Mutations in a minibinder directed at a bacterial gamma-butyrobetaine hydroxylase-like N-terminal domain-containing protein

Target sequence: MQQVYWPTELRLSADKRTLAVAFDDGARYSLDAEYLRVMSPSAEVKGHAPDQKKTVAGKKSVMILAVDPVGNYAVRLQFDDMHDTGLYTWDLLRDLGARRDRHWGEYLEELAAKGLSR

Starting binder, 78 residues: MPELLAVQFILDDSGLTLRLSPVDPGDGASRQRFYFFPVDPRSADIQVPDEVLRNFSEADRERIRRSIERFRRRLAAQ

Backbone model:
């Protein structure tokens, strides 16, 4: 049986650098703005094919300016670097929260492989 | 104490949701927080948990109750 987890709360921190997400099964995640920015699902970051994916670097100081729920399925985040085209579905936010260490580790390995820094 | 900016019922292909949009007074309107409660559209019983309600003033809790009652009447009329 497929279980659907729904968000119960979204909260942008006062310093605009952390998005807190709570789900209906009691799970709670704190997702920093840099992480959300570099993992953005937008076509600008993911591309239209797997080999078009871009490694986003230099976002350590980014802030989230706005959080805009879209229907009942996603939130759009607006960042202070003018990036506002990513729609973060609830499934994506759950995955980013639950697997943060894996996603972040893979990102840091990708940066190193390409000679990029944070 | 948060101030309640909006009480909304959102219906789309994913379902029906009650959304509460409070604003924390210390940071003005720029801080954003949302509470979400899935609603069965075939049910007249819409419950907001007490732990969420206690975050709001009595005036805002009454506003939430009135919004839910108005929505229940719309459902019953269909």
């Amino acid at each position: 049986m497929q279980q659907v987890y729904w968000p119960t709360e979204l909260r942008l921190s006062a310093d605009k650098r952390t998005l807190a997400v709570a789900f209906d099964d009691g799970a709670r995640y704190s997702l920093d703005a840099e992480y959300l920015r570099v993992m953005s699902p937008s076509a600008e970051v993911k591309g239209h094919a797997p080999d078009q994916k871009k490694t986003v670097a230099g976002k350590k100081s980014v802030m989230i300016l706005a959080v805009d729920p879209v229907g009942n399925y996603a939130v759009r985040l607006q960042f202070d670097d003018m990036h506002d085209t990513g729609l973060y579905t609830w499934d994506l936010l759950r995955d980013l929260g639950a697997r943060r260490d894996r996603h972040w580790g893979e990102y840091l390995e990708e940066l190193a492989a390409k000679g990029l820094s944070r | 104490m948060p101030e309640l900016l909006a009480v909304q019922f959102i219906l789309d292909d994913s379902g029906l949701t009650l959304r509460l949009s409070p604003v924390d007074p210390g940071d003005g309107a720029s801080r954003q927080r949302f509470y979400f409660f899935p609603v069965d559209p075939r049910s007249a019983d819409i419950q907001v948990p007490d732990e969420v309600l206690r975050n709001f003033s009595e005036a805002d809790r009454e506003r939430i109750r009135r919004s839910i009652e108005r929505f229940r009447r719309r459902l019953a009329a269909q």

The site lay along an exposed strand edge of the target. Binder residues 32, 34 and 36 paired their backbones with target Leu12, Leu10 and Thr8, while the binder segment from Ile10 to Thr17 gathered around target Asn72. All structures and binding effects described here came from computational models, not from measurement.

Mutant 1 carried S14Q and Q32N. Binder Ser14 had rested against target Trp6 and Asn72, and binder Gln32 against target Val67, to which it also hydrogen-bonded. The binder bearing both was predicted to stick better than the starting design and became the running best. Gln14 reached target Gln3 and Trp6, while Asn32 kept the backbone pairing and leaned on target Leu12 instead of Val67. Glutamine's longer reach may have helped, but neither mutation was tested alone.

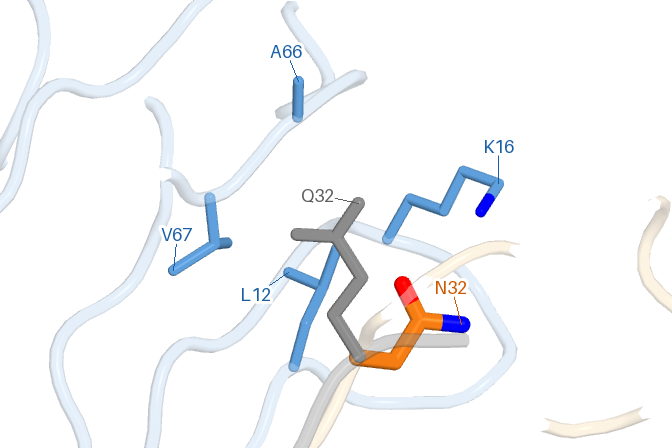
Q32N near target Leu12 and Val67, with the old side chain gray, the new one orange and target residues blue. These views use one predicted model apiece and draw its polar contacts as dashes; the description keeps to bonds found in a majority of the models.

Mutant 2 combined R19E and R31A. Binder Arg19 had lain against target Pro69 and hydrogen-bonded to the Gly71 backbone, whereas binder Arg31 only grazed target Val67. The substitutions greatly reduced predicted affinity, and no reliable complex emerged. Removing two positive charges and adding a negative one near target Asp68 may have been unfavorable.

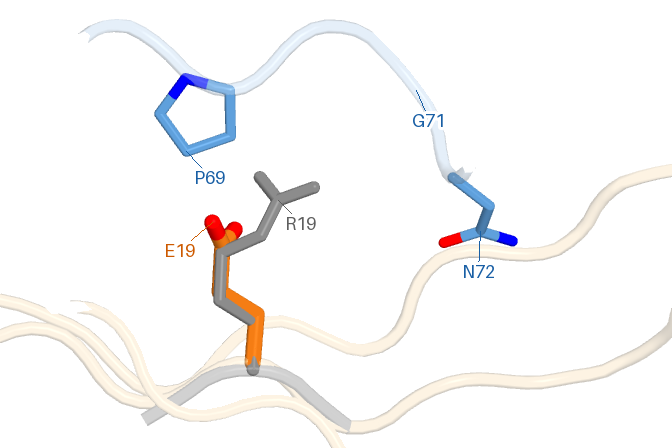
R19E with target Pro69, Gly71 and Asn72.

Mutant 3 paired L16I with F36M. Binder Leu16 had scarcely met target Asn72, while binder Phe36 covered target Pro7 through Leu10, Pro69 and Trp90. Introducing both gave a steep decline in predicted binding and an uncertain binding mode. Flexible methionine may have filled that hydrophobic patch less well than a flat ring, although branching at position 16 could also have contributed.

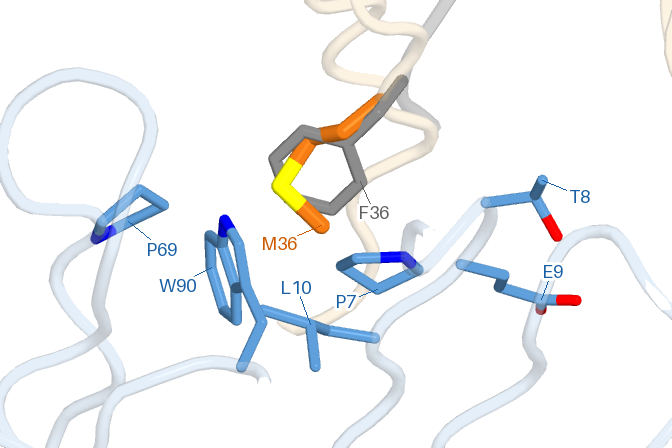
F36M among target Pro7, Leu10, Pro69 and Trp90.

Mutant 4 contained G15L and F34M. The backbone of binder Gly15 had hydrogen-bonded to target Asn72, and binder Phe34 had nestled against target Leu10, Val67 and Pro69. The model flagged this mutant as probably far looser than the running best and could not place it reliably. Leucine may have strained a turn suited to glycine, or methionine may have matched the nonpolar patch poorly.

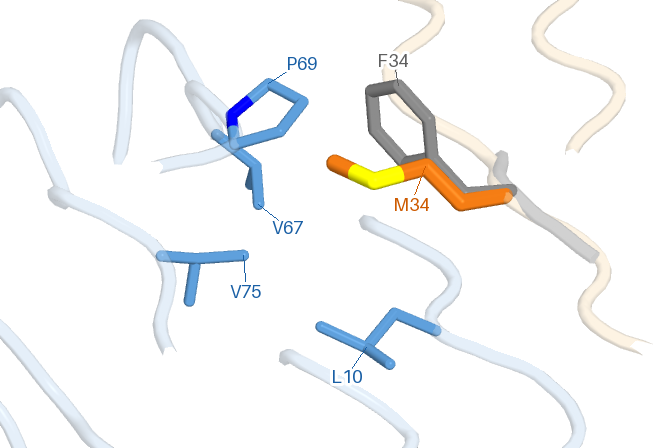
F34M beside target Leu10, Val67 and Pro69.

Mutant 5 carried Q14M and F36Y. Binder Gln14 had touched target Gln3 and Trp6, and binder Phe36 the patch around target Pro7 and Trp90. Once both were made, the predicted interaction was severely undermined, leaving no trustworthy pose. Tyrosine may have buried a hydroxyl among nonpolar groups, while methionine lacked glutamine's hydrogen-bonding amide.

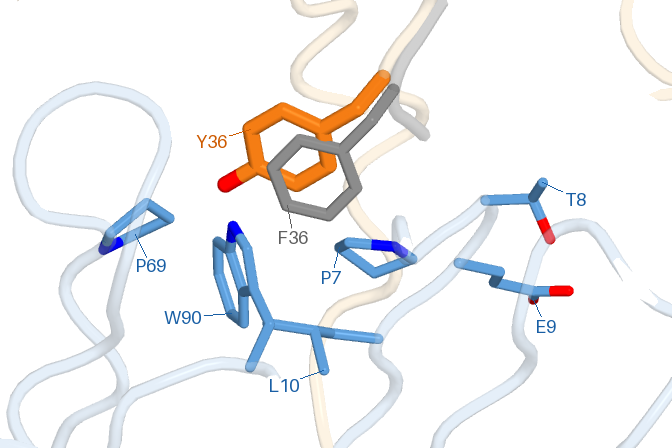
F36Y laid onto the earlier design's pose, with target Pro7, Leu10, Pro69 and Trp90.

Mutant 6 combined D13G, in a binder loop, with P22V, in its second strand. Neither old residue had touched the target consistently. The binder bearing them was predicted to stick better than the running best, and both were carried forward. The new residues made no lasting contact either, so contacts did not explain the gain. Glycine may have eased the turn, or valine regularized the strand.

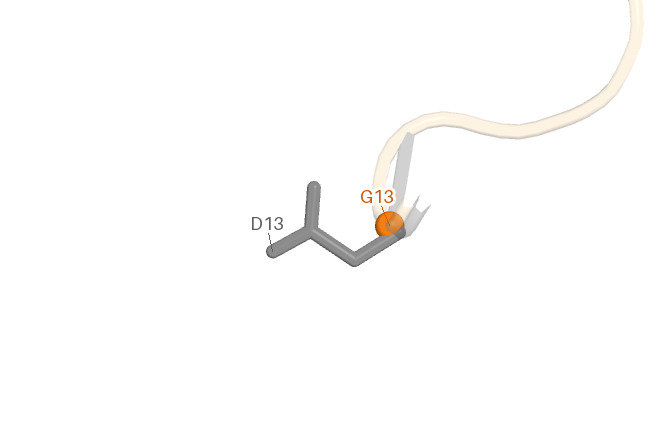
D13G, with no target residue close enough to be drawn.

Mutant 7 carried L16E alone, at a second-strand binder position that only brushed target Asn72. The substitution sharply reduced predicted affinity. Glu16 was equally peripheral, but binder Gln14 lost its packing on target Trp6, and binder Thr17 its packing on target Asn72. Leucine probably supported this loop from within the binder, a role ill suited to a charged side chain.

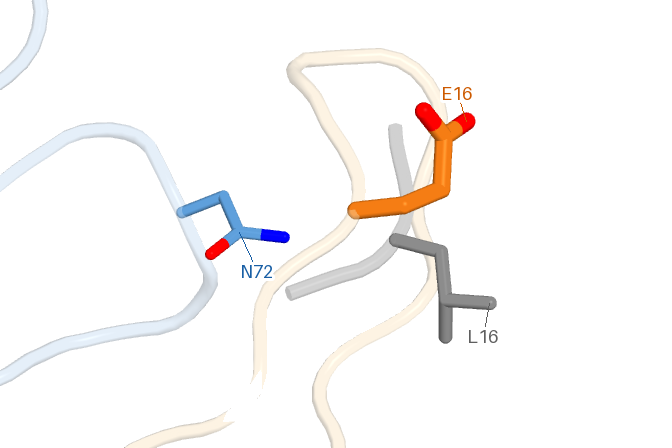
L16E near target Asn72.

Mutant 8 paired F34Y with Y35E. Binder Phe34 had occupied the patch at target Leu10, Val67 and Pro69, and binder Tyr35 had lain against target Glu9. Introducing the pair brought a large decline in predicted binding, with no dependable model of the complex. A hydroxyl on a nonpolar surface and a carboxylate beside target Glu9 were both plausible causes.

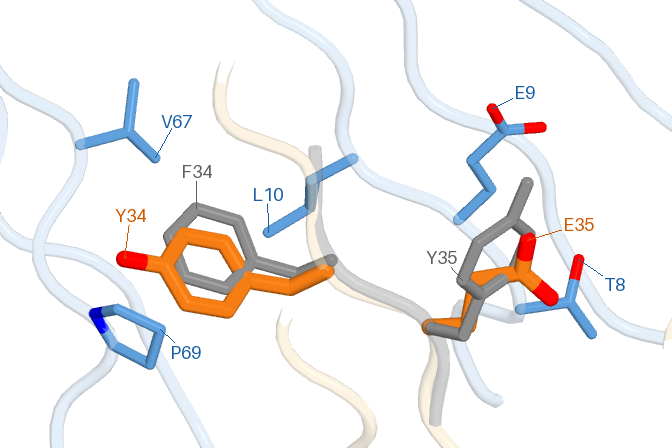
F34Y and Y35E with target Glu9, Leu10, Val67 and Pro69.

Mutant 9 contained T17S and R33N. Binder Thr17 had both packed against and hydrogen-bonded to target Asn72; binder Arg33 had formed a salt bridge with target Glu9 despite lying beside target Arg11. This mutant was computed to be probably looser than the running best. Ser17 kept only the hydrogen bond. Asn33 bonded to the target Leu12 backbone, but the salt bridge vanished, as did the pairing of binder Asn32 with Leu12. These losses apparently outweighed any relief of repulsion between the arginines.

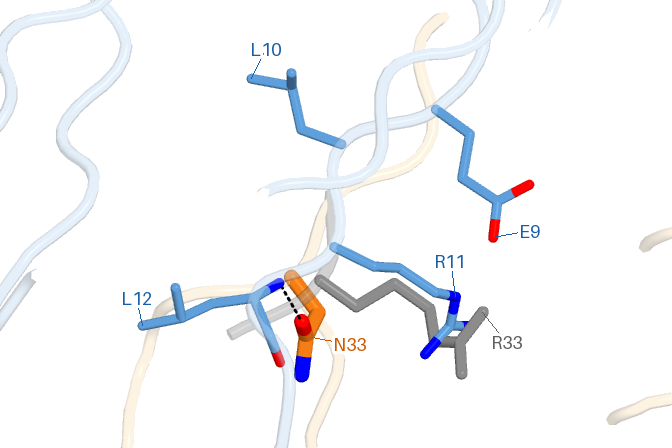
R33N with target Glu9, Arg11 and Leu12.

Mutant 10 restored two starting residues through Q14S and N32Q. Binder Gln14 now lay against target Trp6 and Asn72, and binder Asn32 paired with target Leu12. Once these were made, the predicted interaction was about as strong as in the running best, which was retained. Ser14 touched the same two residues, and Gln32 regained target Val67. The earlier advantage of Gln14 and Asn32 thus seemed to depend on the surrounding sequence.

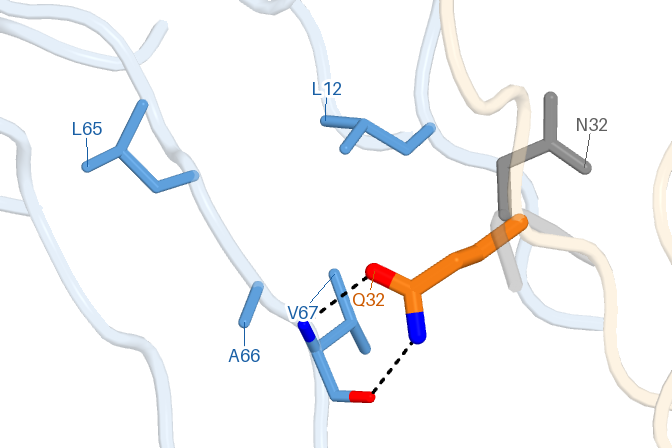
N32Q near target Leu12 and Val67.

Mutant 11 carried Q14R and F34K. Binder Gln14 had contacted target Trp6 and Asn72, and binder Phe34 target Leu10, Val67 and Pro69. The binder bearing both was expected to stick far worse than the running best, and its position was unresolved. Burying lysine's charge on a hydrophobic patch was a likely penalty, though Arg14 could have shared the blame.

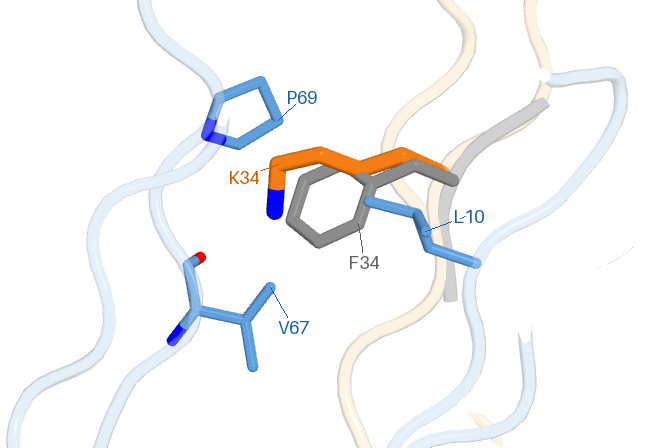
F34K laid onto the earlier design's pose, with target Leu10, Val67 and Pro69.

Mutant 12 combined R19Y and Y35F, at binder positions that had rested on target Pro69 and Glu9, respectively. The substitutions greatly reduced predicted affinity and yielded no credible arrangement. Tyr19 may have been too bulky, or the Tyr35 hydroxyl may have mattered, but the earlier contacts did not settle the cause.

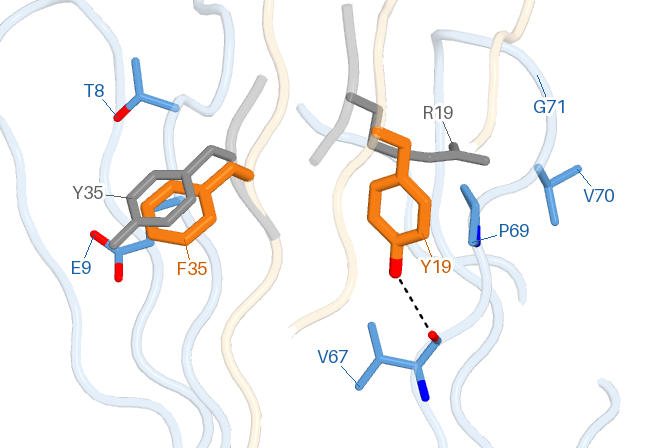
R19Y and Y35F with target Glu9, Pro69 and Gly71.

Mutant 13 carried only P38K, in the binder's third strand, where proline had made no persistent target contact. Introducing it improved predicted binding, and this mutant became the running best. Lys38 lay against target Trp6 and formed a salt bridge with target Asp24. Binder Gly13 and Gln14 also gained hydrogen bonds to target Gln2 and Met1, respectively. Lysine probably suited this spot because its hydrocarbon stem could cover the indole while its amine reached the carboxylate.

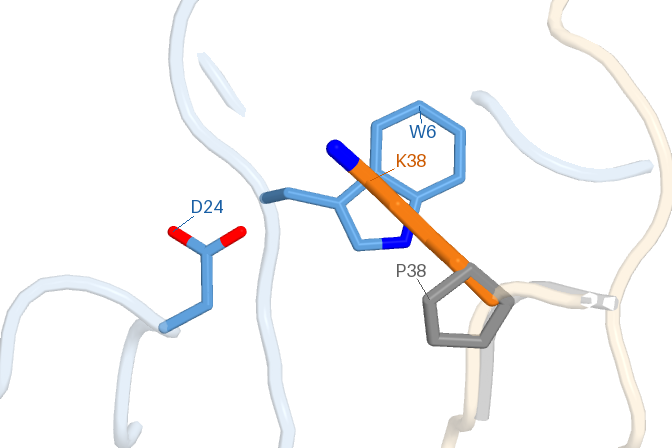
P38K with target Trp6 and Asp24.

Mutant 14 paired D24P with F34E. The binder's own Asp24 had formed a salt bridge with target Arg11, and binder Phe34 had covered target Leu10, Val67 and Pro69. The model marked this mutant as probably much looser than the running best and found no convincing pose. Losing the ion pair and driving a carboxylate into a nonpolar patch could each have been costly.

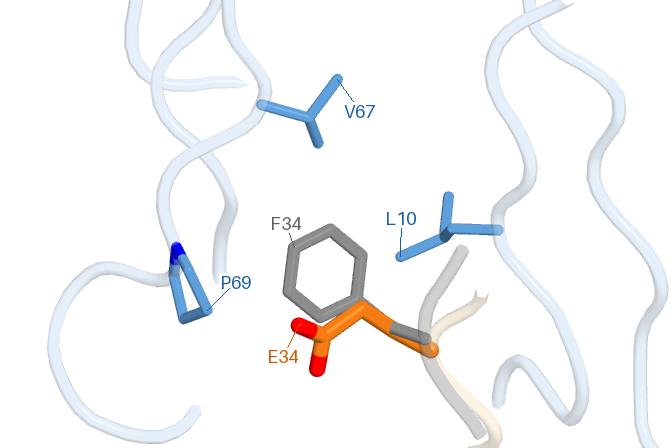
F34E beside target Leu10, Val67 and Pro69.

Mutant 15 contained G13N and R31H. The backbone of binder Gly13 had hydrogen-bonded to target Gln2, and binder Arg31 had by now formed a salt bridge with target Asp68. Once both were made, the predicted interaction was essentially preserved, and the running best stayed unchanged. Asn13 kept the backbone bond, while His31 made no regular contact, suggesting that this salt bridge contributed little.

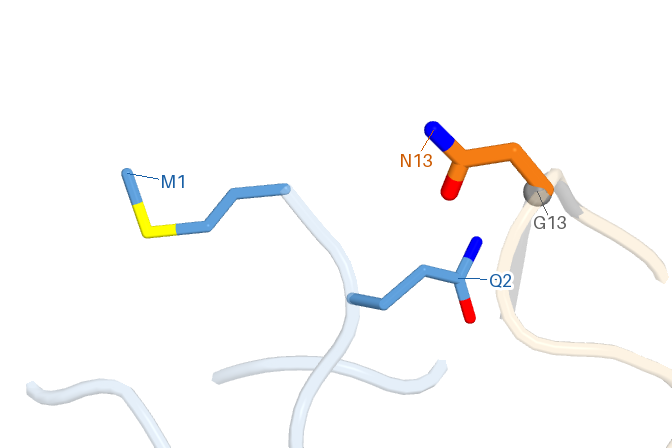
G13N near target Met1 and Gln2.

Mutant 16 carried R19H alone, replacing the binder arginine that touched target Pro69 and bonded to the Gly71 backbone. The binder bearing it was predicted to stick about as well as the running best and was not adopted. His19 hydrogen-bonded to target Asn72 instead, which perhaps compensated. Arginine was therefore not essential here, although the mutants containing glutamate or tyrosine had fared poorly.

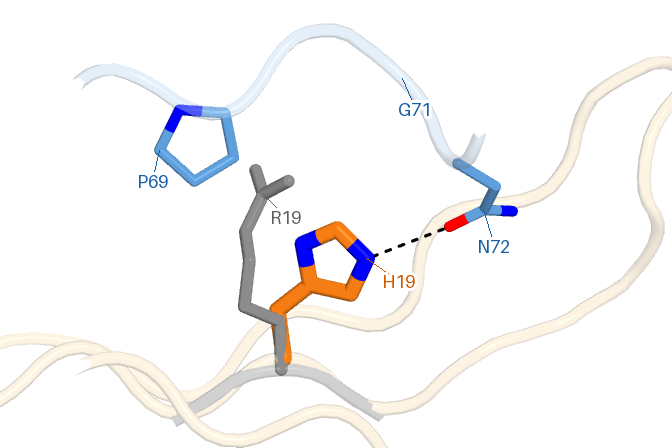
R19H with target Pro69, Gly71 and Asn72.

Mutant 17 combined D12S and Q14W. Binder Asp12 had packed against target Asn72 and hydrogen-bonded to it, including to its backbone. Binder Gln14 had bonded to the backbones of target Met1 and Gln3 and touched Gln2, Trp6, Asn72 and Tyr73. The substitutions strongly reduced predicted affinity. Ser12 lost the packing and the backbone bond, while Trp14 lay against target Met1 through Gln3 and Tyr73 without hydrogen bonding. Binder Phe36 also left target Pro69. Added bulk apparently could not replace the polar network.

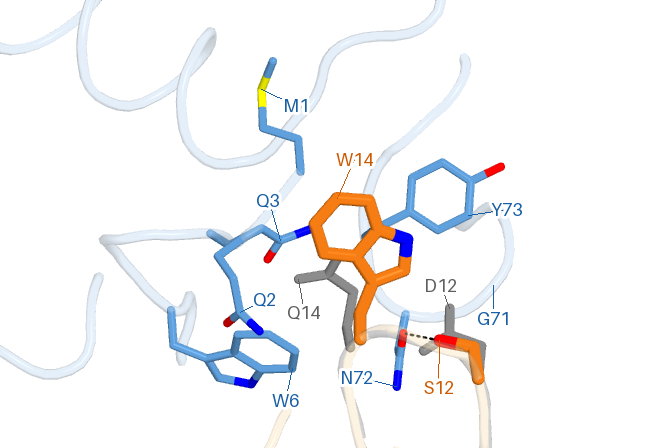
Q14W and D12S with target Met1, Gln3, Trp6, Asn72 and Tyr73.

Mutant 18 carried N32P, where binder Asn32 had paired its backbone with target Leu12. Introducing it produced no clear shift in predicted binding, and it was not carried forward. Pro32 kept the pairing, presumably through its carbonyl, and packed against target Leu12 and Val67. That packing may have offset the lost salt bridge between binder Arg31 and target Asp68.

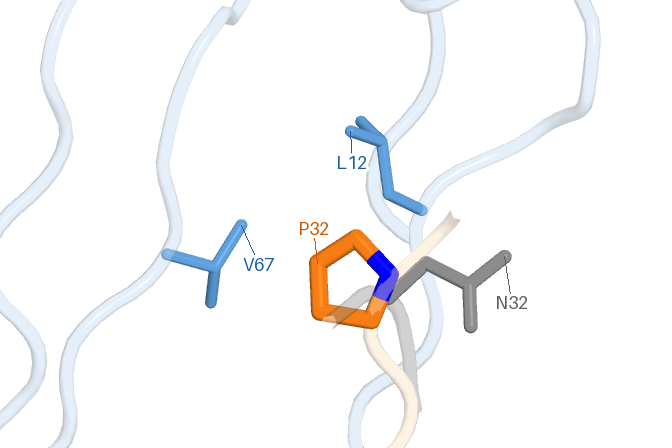
N32P with target Leu12 and Val67.

Mutant 19 paired I10R with F36T. Binder Ile10 had lain against target Gly71 and Asn72, with a backbone bond to the latter, and binder Phe36 had spanned target Pro7 through Leu10, Pro69 and Trp90. This mutant was computed to be probably far looser than the running best, with no settled pose. Threonine was likely too small for the patch, and arginine may have disrupted the packing at position 10.

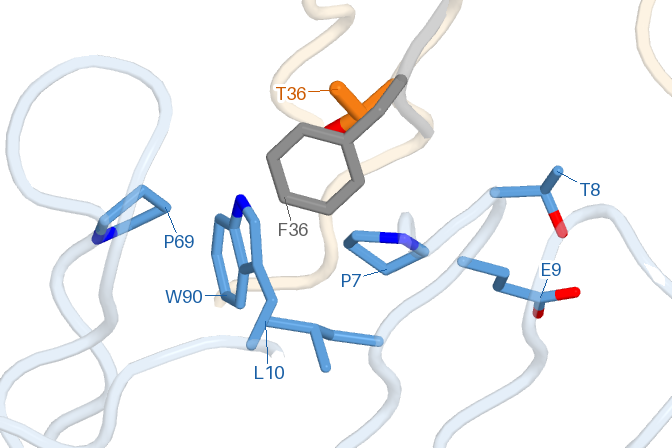
F36T laid onto the earlier design's pose, with target Pro7, Leu10, Pro69 and Trp90.

The best design overall was mutant 13, which had accumulated D13G, S14Q, P22V, Q32N and P38K. It was predicted to bind far better than the starting design, with a confidently modelled interface.

Final binder: MPELLAVQFILDGQGLTLRLSVVDPGDGASRNRFYFFKVDPRSADIQVPDEVLRNFSEADRERIRRSIERFRRRLAAQ

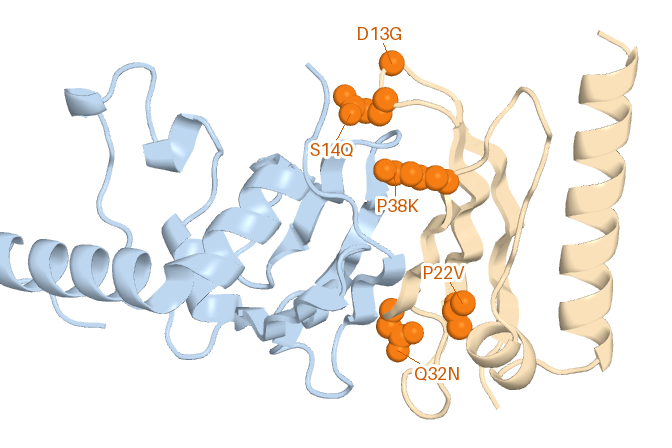
The whole final complex, with the target pale blue, the binder pale orange and side chains that differ from the start as orange spheres.

The predictions favored a binder strand paired with target Thr8, Leu10 and Leu12, presenting phenylalanines at positions 34 and 36 to the hydrophobic surface of target Pro7, Leu10, Val67, Pro69 and Trp90. Every mutant replacing either ring fared far worse, though each carried a second mutation. On the same strand, they favored lysine at 38 for target Trp6 and Asp24 and, less conclusively, arginine at 33 and tyrosine at 35 beside target Glu9.

Around target Asn72 and the target's N terminus, the models preferred a hydrogen-bonding segment with binder Ile10, Asp12, Gly15 and Thr17, a neutral polar residue at 14, and hydrophobic Leu16 in support. Binder positions 13, 19, 31 and 32 tolerated some variation. The predictions argued most directly against negative charge at 16, and more tentatively against charged, hydroxyl-bearing or smaller replacements for the two phenylalanines and against trading the loop's hydrogen bonds for bulk.